# Mutating an antibody Fv against a bacterial helix-turn-helix domain protein

The target was a bacterial helix-turn-helix domain protein: MAKAPENFAETVKEVRQQLGLSQEELAHELGVSFSTINRWENSKTVPFKLARRQFEAFCVRMKEQGKLKHD

The starting Fv, with heavy (HC) and light (LC) chains each numbered sequentially: VH: QVQLVQSGAEVKKPGASVKVSCKASGYTFTSYNIHWVRQAPGQGLEWVGWIRPEYGTTFYAQKFRGRVTMTRDTSISTAYMELSRLRSDDTAVYYCARRVKDQREVAFGYWGRGTLVTVSS VL: QAVLTQPPSVSGAPGQRVTISCTGSSSINLEKSQVHWYQQLPGTAPKLLIYGNNKRPSGVPDRFSGSKSGTSASLAITGLQAEDEADYYCQSLEVSVWARVFGGGTQLTVL

The two are predicted to dock like this:
């Protein structure tokens, strides 16, 4: 059973690293700026509800495609 | 100084396996994926896949799935690529590479010198 | 169908400007992707020349520059020198299969 990440910043970085993506490439997939991803990963901002749901939906799609590990 | 030092040349027969090593130094080994790229004689660069040293997780280009296995030993900062059921068209120089520090890009800023693998009958 | 298409060869005389194109197929969204360029001198490993479309790593002369427009990226070399004779590759992410992809390479000949 995989350990859940302690915070959103670690989750974003872990997901990006599992996919082998740069911050620019993840930003493109989520429809946000590179600066947004960088701020998320460095714990400088926490996303509002819409951005968080977009990230979570992305993670669900990637798990369905076998590109991310299930919890 | 980031360095990637690869193992020496190999000569193999069809059907055998080969394991190439890539010893990293000058940075925190577990913080960057190691990519493998090959180049057949007179041909272009072909991406094989990557390994994430922290957890040993991998991603392989579709062409190599089922024949390639990437591993690492974090205690000696070394990544390995093993290719099985070798064919003559696997003859190539095999490079390991690491991305630039800038997390914005996956651009290969550091390369090993390459390991020539020759597969001949 | 190559994912990234480069001309097989280009040539120029010393001091001239040459460009090398890298065009993405429909399987790659090069318009929104980052393109990186590598120089490979004969008998050596590739060397990163340009990354993130237009950024030069430390130690790369400013006569090398990169740009991207639409589905095409371009490497420009000005003040062409004999030591620029090499193979040049572009690289990006093919999102449809989540794989790094190189162009087929361009052999630059200095006349």
């Amino acid at each position: 059973m995989a350990k859940a990440p302690e915070n959103f910043a670690e989750t974003v970085k872990e997901v990006r690293q599992q996919l082998g993506l740069s911050q620019e490439e993840l930003a493109h997939e989520l429809g946000v700026s590179f600066s947004t991803i960088n701020r998320w990963e460095n714990s400088k901002t926490v996303p509002f509800k819409l951005a968080r749901r977009q990230f979570e939906a992305f993670c669900v799609r990637m798990k369905e495609q076998g590109k991310l590990k299930h919890d | 100084q980031v360095q990637l030092v690869q193992s020496g040349a190999e000569v193999k027969k069809p059907g055998a396996s080969v394991k190439v090593s890539c010893k990293a130094s000058g940075y925190t080994f577990t913080s960057y994926n190691i990519h493998w790229v090959r180049q057949a004689p007179g041909q272009g660069l072909e991406w094989v896949g990557w390994i994430r040293p922290e957890y040993g997780t991998t991603f392989y280009a579709q062409k190599f799935r089922g024949r390639v296995t990437m591993t690492r030993d974090t205690s000696i900062s070394t990544a390995y690529m093993e290719l099985s059921r070798l064919r003559s068209d696997d003859t190539a120089v095999y490079y390991c590479a690491r991305r630039v520090k800038d997390q914005r890009e996956v651009a290969f800023g550091y390369w090993g010198r390459g390991t020539l693998v020759t597969v001949s009958s | 169908q190559a994912v990234l298409t480069q001309p097989p060869s280009v040539s120029g005389a010393p001091g001239q400007r040459v460009t090398i194109s890298c065009t993405g197929s429909s399987s790659i969204n090069l318009e929104k992707s980052q393109v990186h360029w590598y120089q490979q001198l004969p008998g050596t490993a590739p060397k990163l020349l340009i990354y993130g479309n237009n950024k030069r790593p430390s130690g790369v002369p400013d006569r090398f520059s990169g740009s991207k427009s639409g589905t095409s990226a371009s490497l420009a070399i000005t003040g062409l020198q004999a030591e620029d004779e090499a193979d040049y590759y572009c690289q990006s992410l093919e999102v449809s299969v989540w794989a790094r992809v190189f162009g087929g390479g361009t052999q630059l000949t200095v006349l």

Every structure and effect described here came from a computer prediction of the complex, and none was measured.

## HC Arg104→Pro

HC Arg104, in CDR-H3, formed a salt bridge with target Glu24, made a backbone hydrogen bond to Ser22 and rested against Phe34. With proline there, the variant ranked lower, and the starting design remained the reference, the best design so far. No reliable binding mode emerged. Proline has neither a charge nor a backbone NH, so it probably could not sustain the polar contacts.

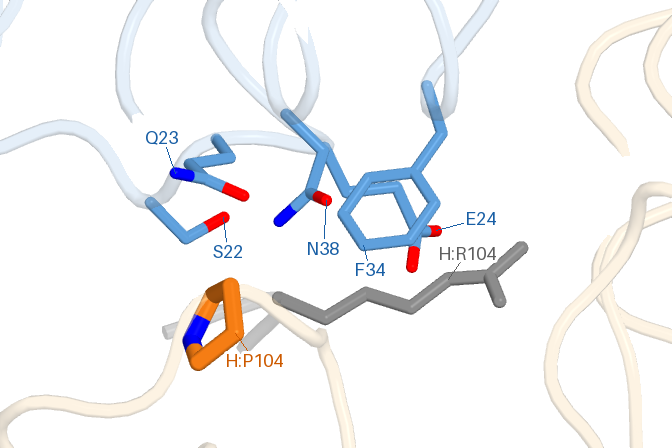
HC Arg104→Pro, with the old side chain in gray, the new one in orange and target residues, including Ser22, Glu24 and Phe34, in blue. Only one of the repeated predictions is pictured each time, with dashes for its possible hydrogen bonds; the discussion ignores those that don't recur across predictions.

## HC Trp50→Lys

In CDR-H2, HC Trp50 lay against target Gly20. The predicted effect of lysine was negative, and the variant could not be placed on the target with confidence. Glycine leaves the backbone exposed, and a broad, flat ring probably covers such a surface better than a flexible, charged chain.

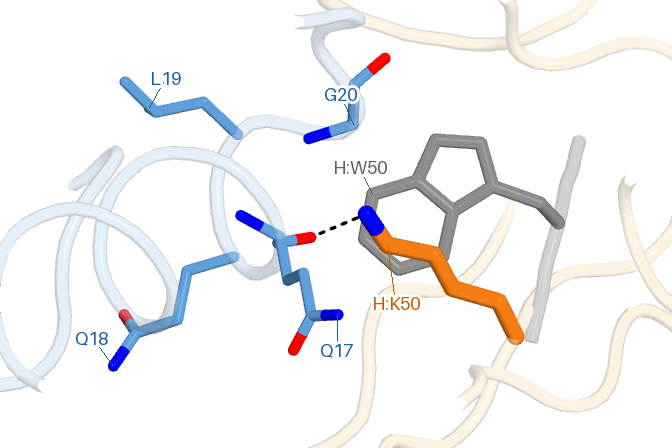
HC Trp50→Lys beside target Gln17, Gln18, Leu19 and Gly20.

## LC Leu93→Phe

LC Leu93, in CDR-L3, touched target Glu25. The modelled interface improved greatly with phenylalanine, and this variant became the reference.

The ring kept the Glu25 contact and also reached target Leu21. Elsewhere, HC Trp50 gained a contact with target Leu19, while LC Trp98 lost its hydrogen bond to that residue's backbone. The likely source of the gain was a larger nonpolar side chain covering a hydrophobic residue that leucine had not reached.

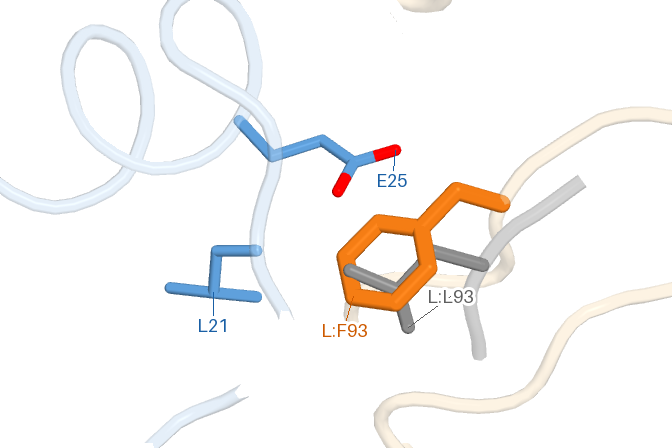
LC Leu93→Phe with target Leu21 and Glu25.

## LC Arg100→Lys

LC Arg100, also in CDR-L3, held the target through a salt bridge with Glu25 and a hydrogen bond to the Gly20 backbone. The lysine variant ranked far lower than the reference, with no dependable placement. Keeping the positive charge was evidently not enough. Arginine's branched guanidinium group can donate hydrogen bonds to separated partners, an arrangement that lysine's single amino group probably could not reproduce.

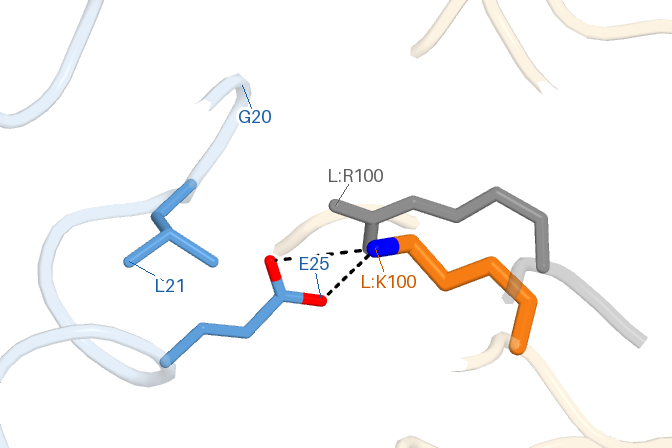
LC Arg100→Lys near target Gly20, Leu21 and Glu25.

## LC Trp98→Leu

LC Trp98 spread from CDR-L3 across target Leu19, Leu21, Glu29, Met62 and Lys67. Replacing it with leucine left the ranking essentially unchanged, so the reference kept tryptophan.

Leucine retained only the Lys67 contact. Among other shifts, LC Val95 met target Glu29, HC Trp50 left Leu19, and HC Arg99 no longer sat near the like-charged target Arg16. These changes may have offset one another, or the tryptophan's broad footprint may have contributed less than its size suggested.

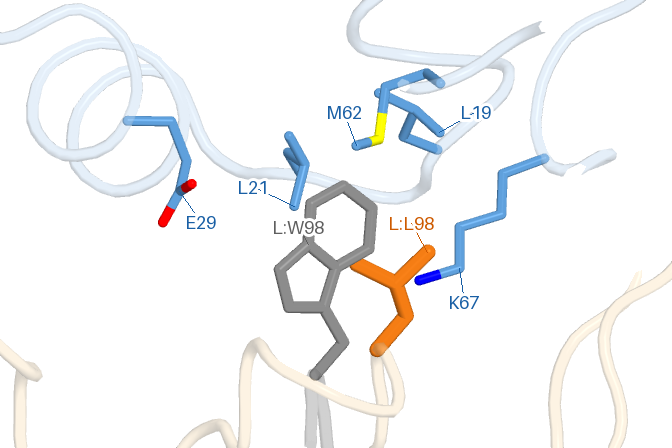
LC Trp98→Leu among target Leu19, Leu21, Glu29, Met62 and Lys67.

## LC Phe93→Tyr

This mutation added a hydroxyl to the ring that sat against target Leu21 and Glu25. The modelled interface deteriorated. Tyrosine touched the same residues, so the contacts alone did not explain the result. One possibility is that the hydroxyl was poorly accommodated beside a nonpolar residue, giving up water without finding a good hydrogen-bond partner.

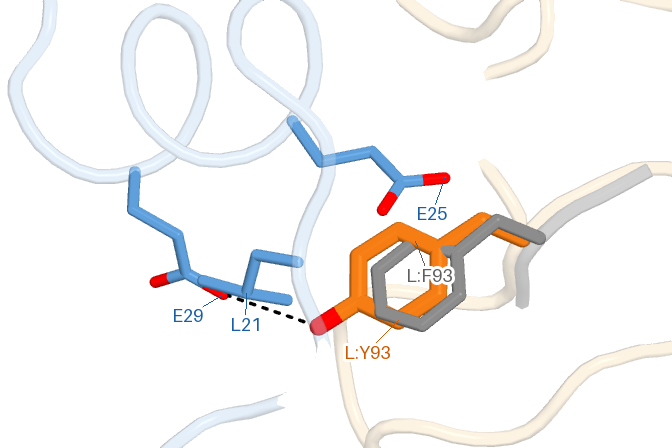
LC Phe93→Tyr alongside target Leu21, Glu25 and Glu29.

## LC Trp98→Arg

Arginine replaced the tryptophan that covered target Leu19, Leu21 and Met62 and also touched Glu29 and Lys67. The predicted effect was strongly negative, and the geometry of the complex became uncertain. Since leucine had been tolerated, losing the ring was an unlikely explanation. More plausibly, a positive charge suited neither the hydrophobic patch nor the neighboring target Lys67.

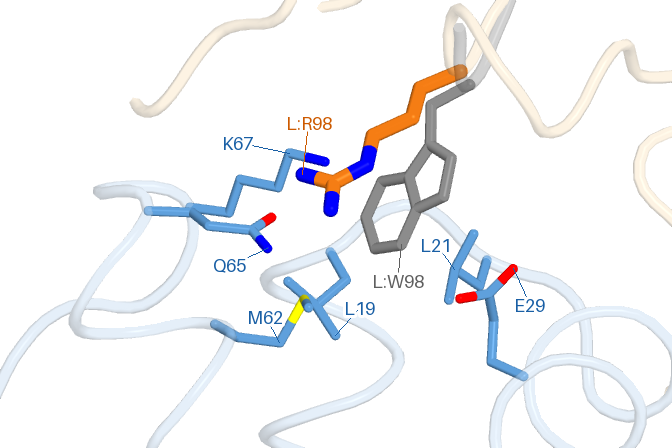
LC Trp98→Arg, laid onto the reference's pose, with target Leu19, Leu21, Glu29, Met62 and Lys67.

## LC Arg100→Phe

Here an aromatic ring took the place of the arginine linking target Glu25 and the Gly20 backbone. The variant ranked far lower and gave no trustworthy binding mode. Phenylalanine offers bulk but can form neither of those polar bonds. Together with the lysine result, this suggested that the site depended on arginine's particular combination of charge, reach and hydrogen-bond geometry.

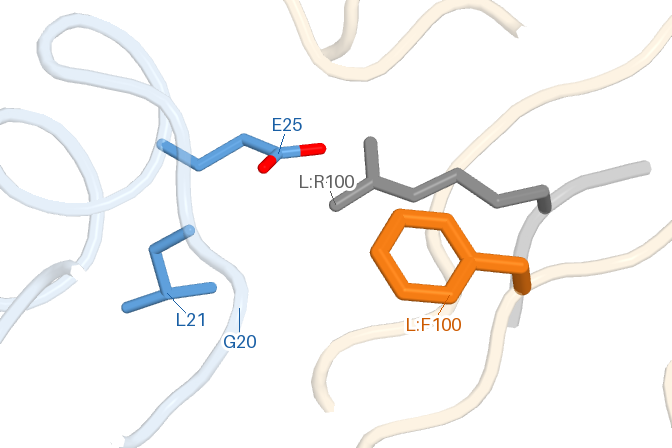
LC Arg100→Phe with target Gly20, Leu21 and Glu25.

## HC Tyr55→Val

In the reference, HC Tyr55 of CDR-H2 leaned on Ala2, near the start of the target chain. Valine had a neutral predicted effect and was not carried forward. It only grazed target Lys69, while HC Glu54 took over the Ala2 contact. The tyrosine therefore seemed to make a peripheral contact that was easily spared.

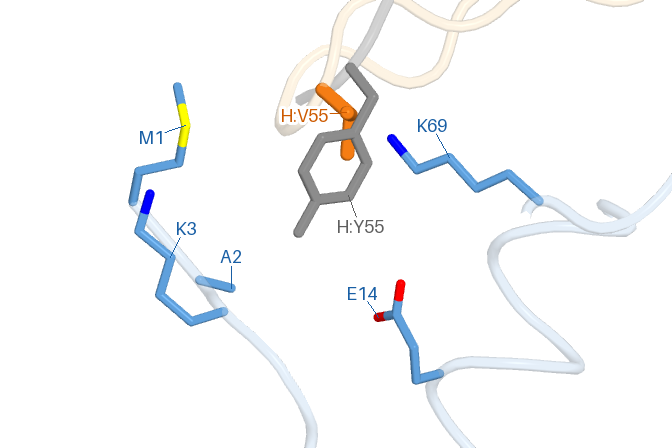
HC Tyr55→Val near target Ala2, Lys3, Glu14 and Lys69.

## HC Thr57→Asp

HC Thr57, further along CDR-H2, contacted target Lys69. The aspartate variant ranked higher and became the reference, now carrying both LC Phe93 and HC Asp57.

Aspartate itself merely brushed target Gln18. LC Trp98 regained its hydrogen bond to the target Leu19 backbone, while packing was lost between HC Trp50 and Leu19 and between HC Arg104 and target Glu24. No salt bridge to Lys69 appeared, and the direct contacts did not explain the gain. A small resettling of the interface may have contributed.

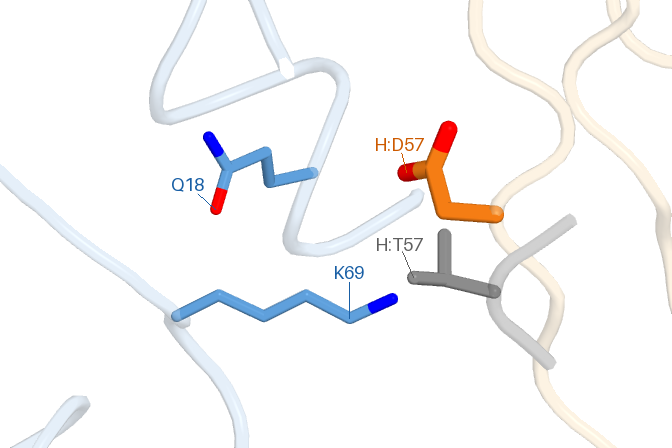
HC Thr57→Asp with target Gln18 and Lys69.

## HC Trp50→Asn

HC Trp50 now rested on both Gln18 and Gly20 of the target. With asparagine, the modelled interface deteriorated. The shorter side chain found no consistent partner, and HC Tyr55 lost its contact with target Ala2. As with lysine earlier, the likely problem was the loss of a wide ring able to lie along this stretch of the target.

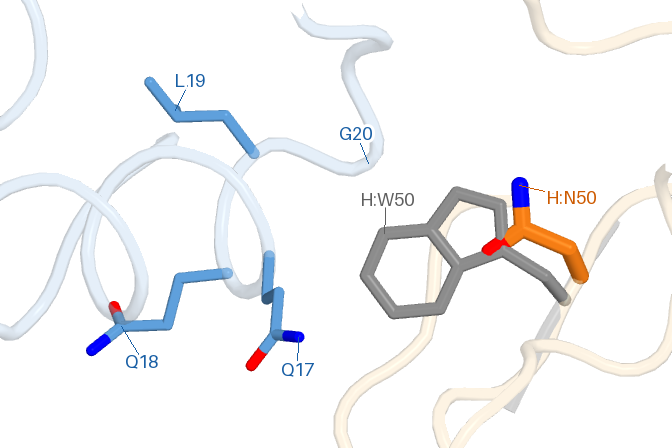
HC Trp50→Asn next to target Gln17, Gln18, Leu19 and Gly20.

## HC Tyr55→Met

The tyrosine touching target Ala2 was exchanged for flexible methionine. This variant ranked about level with the reference and was not adopted. Methionine made no persistent contact with the target, which supported the inference from valine that this position contributed little.

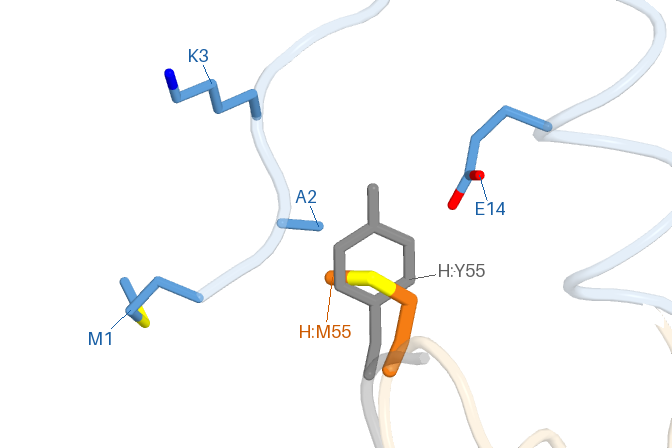
HC Tyr55→Met with target Met1, Ala2, Lys3 and Glu14.

## HC Arg104→Met

In the reference, HC Arg104 made backbone hydrogen bonds with target Ser22 and Glu24, paired its charge with Glu24 and lay against Phe34. Methionine, which is also long but uncharged, had a strongly negative predicted effect.

The Ser22 bond and Phe34 contact survived, but both bonds to Glu24 disappeared. HC Glu105 also ceased to sit near the like-charged target Glu24, a relief that did not compensate. Engagement of Glu24 was thus probably the arginine's main contribution.

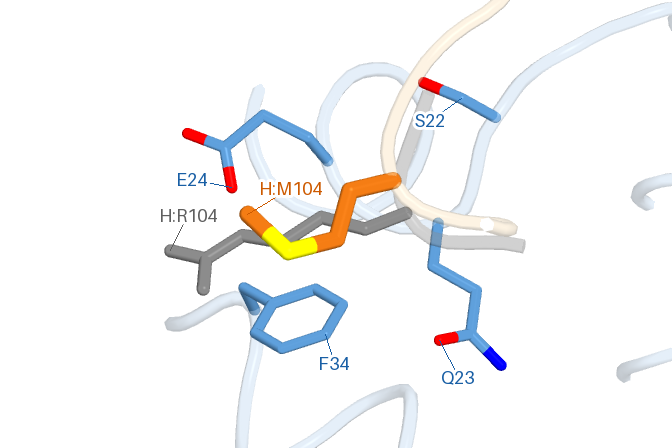
HC Arg104→Met beside target Ser22, Gln23, Glu24 and Phe34.

## HC Val106→Ile

HC Val106, in CDR-H3, touched target Ser22. Lengthening it to isoleucine improved the modelled interface, and the mutation joined LC Phe93 and HC Asp57 in the reference. Isoleucine kept the Ser22 contact and extended to target Leu21. Its extra carbon probably filled space beside that hydrophobic residue while preserving valine's branched shape near the backbone.

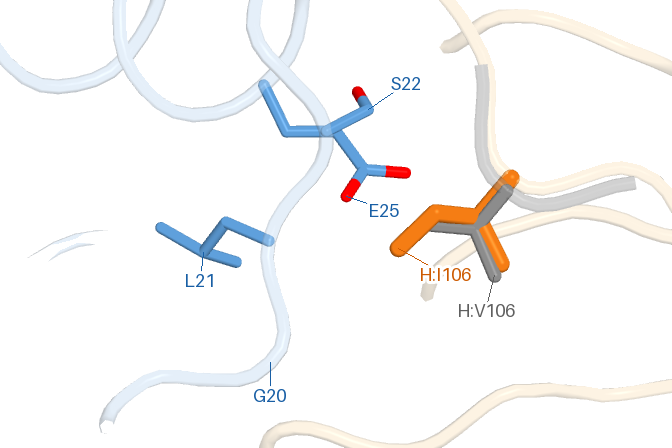
HC Val106→Ile among target Gly20, Leu21, Ser22 and Glu25.

## LC Phe93→Ile

LC Phe93 spanned target Leu21 and Glu25. Isoleucine at this position ranked lower. It touched only Glu25, and LC Trp98 lost its hydrogen bond to the target Leu19 backbone. New contacts from HC Tyr55 to target Lys3 and from LC Trp98 to target Glu29 did not make up the difference. Hydrophobicity seemed insufficient without the reach to meet Leu21.

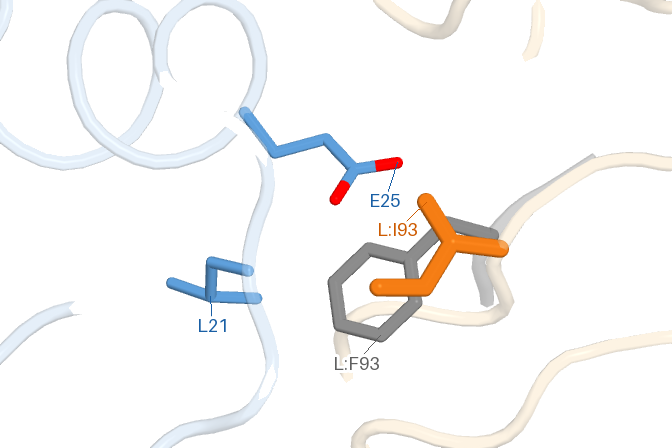
LC Phe93→Ile near target Leu21 and Glu25.

## HC Arg104→Tyr

Tyrosine replaced the arginine that engaged target Ser22, Glu24 and Phe34. The modelled interface deteriorated sharply, leaving no well-defined arrangement to inspect. An aromatic ring might in principle stack with Phe34, but it cannot form a salt bridge with Glu24. The missing positive charge, common to proline, methionine and tyrosine, was the simplest explanation for all three results.

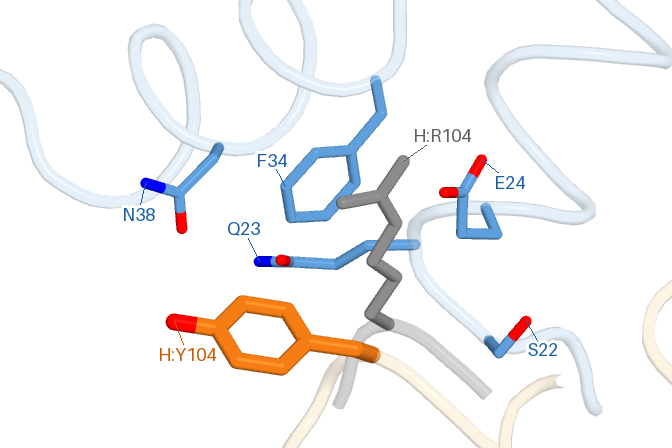
HC Arg104→Tyr with target Ser22, Gln23, Glu24, Phe34 and Asn38.

## LC Phe93→Leu

This mutation restored the starting leucine in place of the ring contacting target Leu21 and Glu25. Its predicted effect was negative. Leucine again touched only Glu25, although LC Trp98 picked up target Glu29. Phenylalanine's contact with Leu21 apparently still mattered, even with HC Ile106 reaching the same target residue.

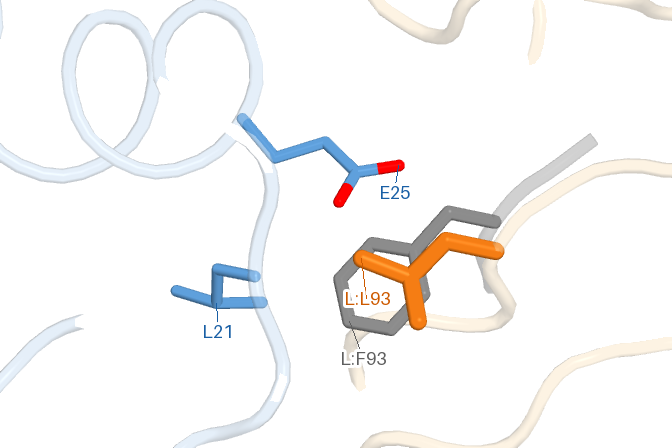
LC Phe93→Leu beside target Leu21 and Glu25.

## HC Arg52→Asn

HC Arg52, in CDR-H2, formed a salt bridge with target Glu14 and lay against Gln17 on the same helix, hydrogen-bonding to it. The asparagine variant ranked lower. It preserved both kinds of contact with Gln17, and HC Thr30 and HC Asn33 added hydrogen bonds to that residue, but the Glu14 salt bridge was gone. The charge pair was probably worth more here than the additional neutral bonds.

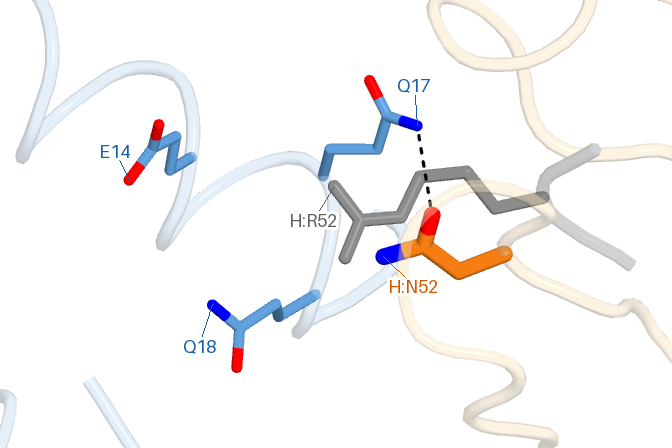
HC Arg52→Asn with target Glu14, Gln17 and Gln18.

## HC Thr57→Asp + HC Val106→Ile + LC Leu93→Phe

The best design overall combined these three mutations. It ranked far higher than the starting Fv, and its interface was predicted with confidence.

Its sequence: VH: QVQLVQSGAEVKKPGASVKVSCKASGYTFTSYNIHWVRQAPGQGLEWVGWIRPEYGDTFYAQKFRGRVTMTRDTSISTAYMELSRLRSDDTAVYYCARRVKDQREIAFGYWGRGTLVTVSS VL: QAVLTQPPSVSGAPGQRVTISCTGSSSINLEKSQVHWYQQLPGTAPKLLIYGNNKRPSGVPDRFSGSKSGTSASLAITGLQAEDEADYYCQSFEVSVWARVFGGGTQLTVL

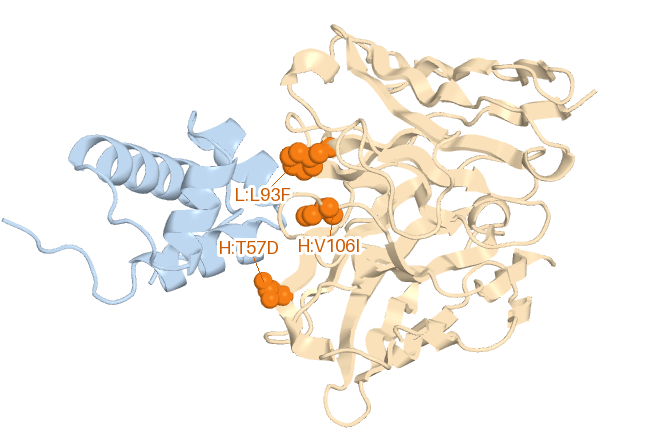
The whole final complex, with the target in pale blue, the binder in pale orange and the side chains that differ from the start as orange spheres.

## What the predictions favor against this target

The modelled interface centered on the target's Gly20–Leu21–Ser22 loop and the glutamates in the flanking helices. The predictions favor an arginine opposite each of three glutamates: HC Arg52 for Glu14, HC Arg104 for Glu24 and LC Arg100 for Glu25. Every replacement tried at these positions ranked lower, including lysine at LC position 100.

Around the loop, they favor nonpolar side chains with enough reach: LC Phe93 and HC Ile106 against target Leu21, and the flat ring of HC Trp50 over Gly20. LC position 98 accepted either tryptophan or leucine, and HC position 55 tolerated both substitutions tried. Aspartate was preferred to threonine at HC position 57, for unclear reasons.

The predictions argue against giving up the salt bridges, replacing HC Trp50 with a smaller polar or charged residue, shortening LC Phe93 or adding a hydroxyl to it, and placing arginine at LC position 98, opposite the target's hydrophobic patch.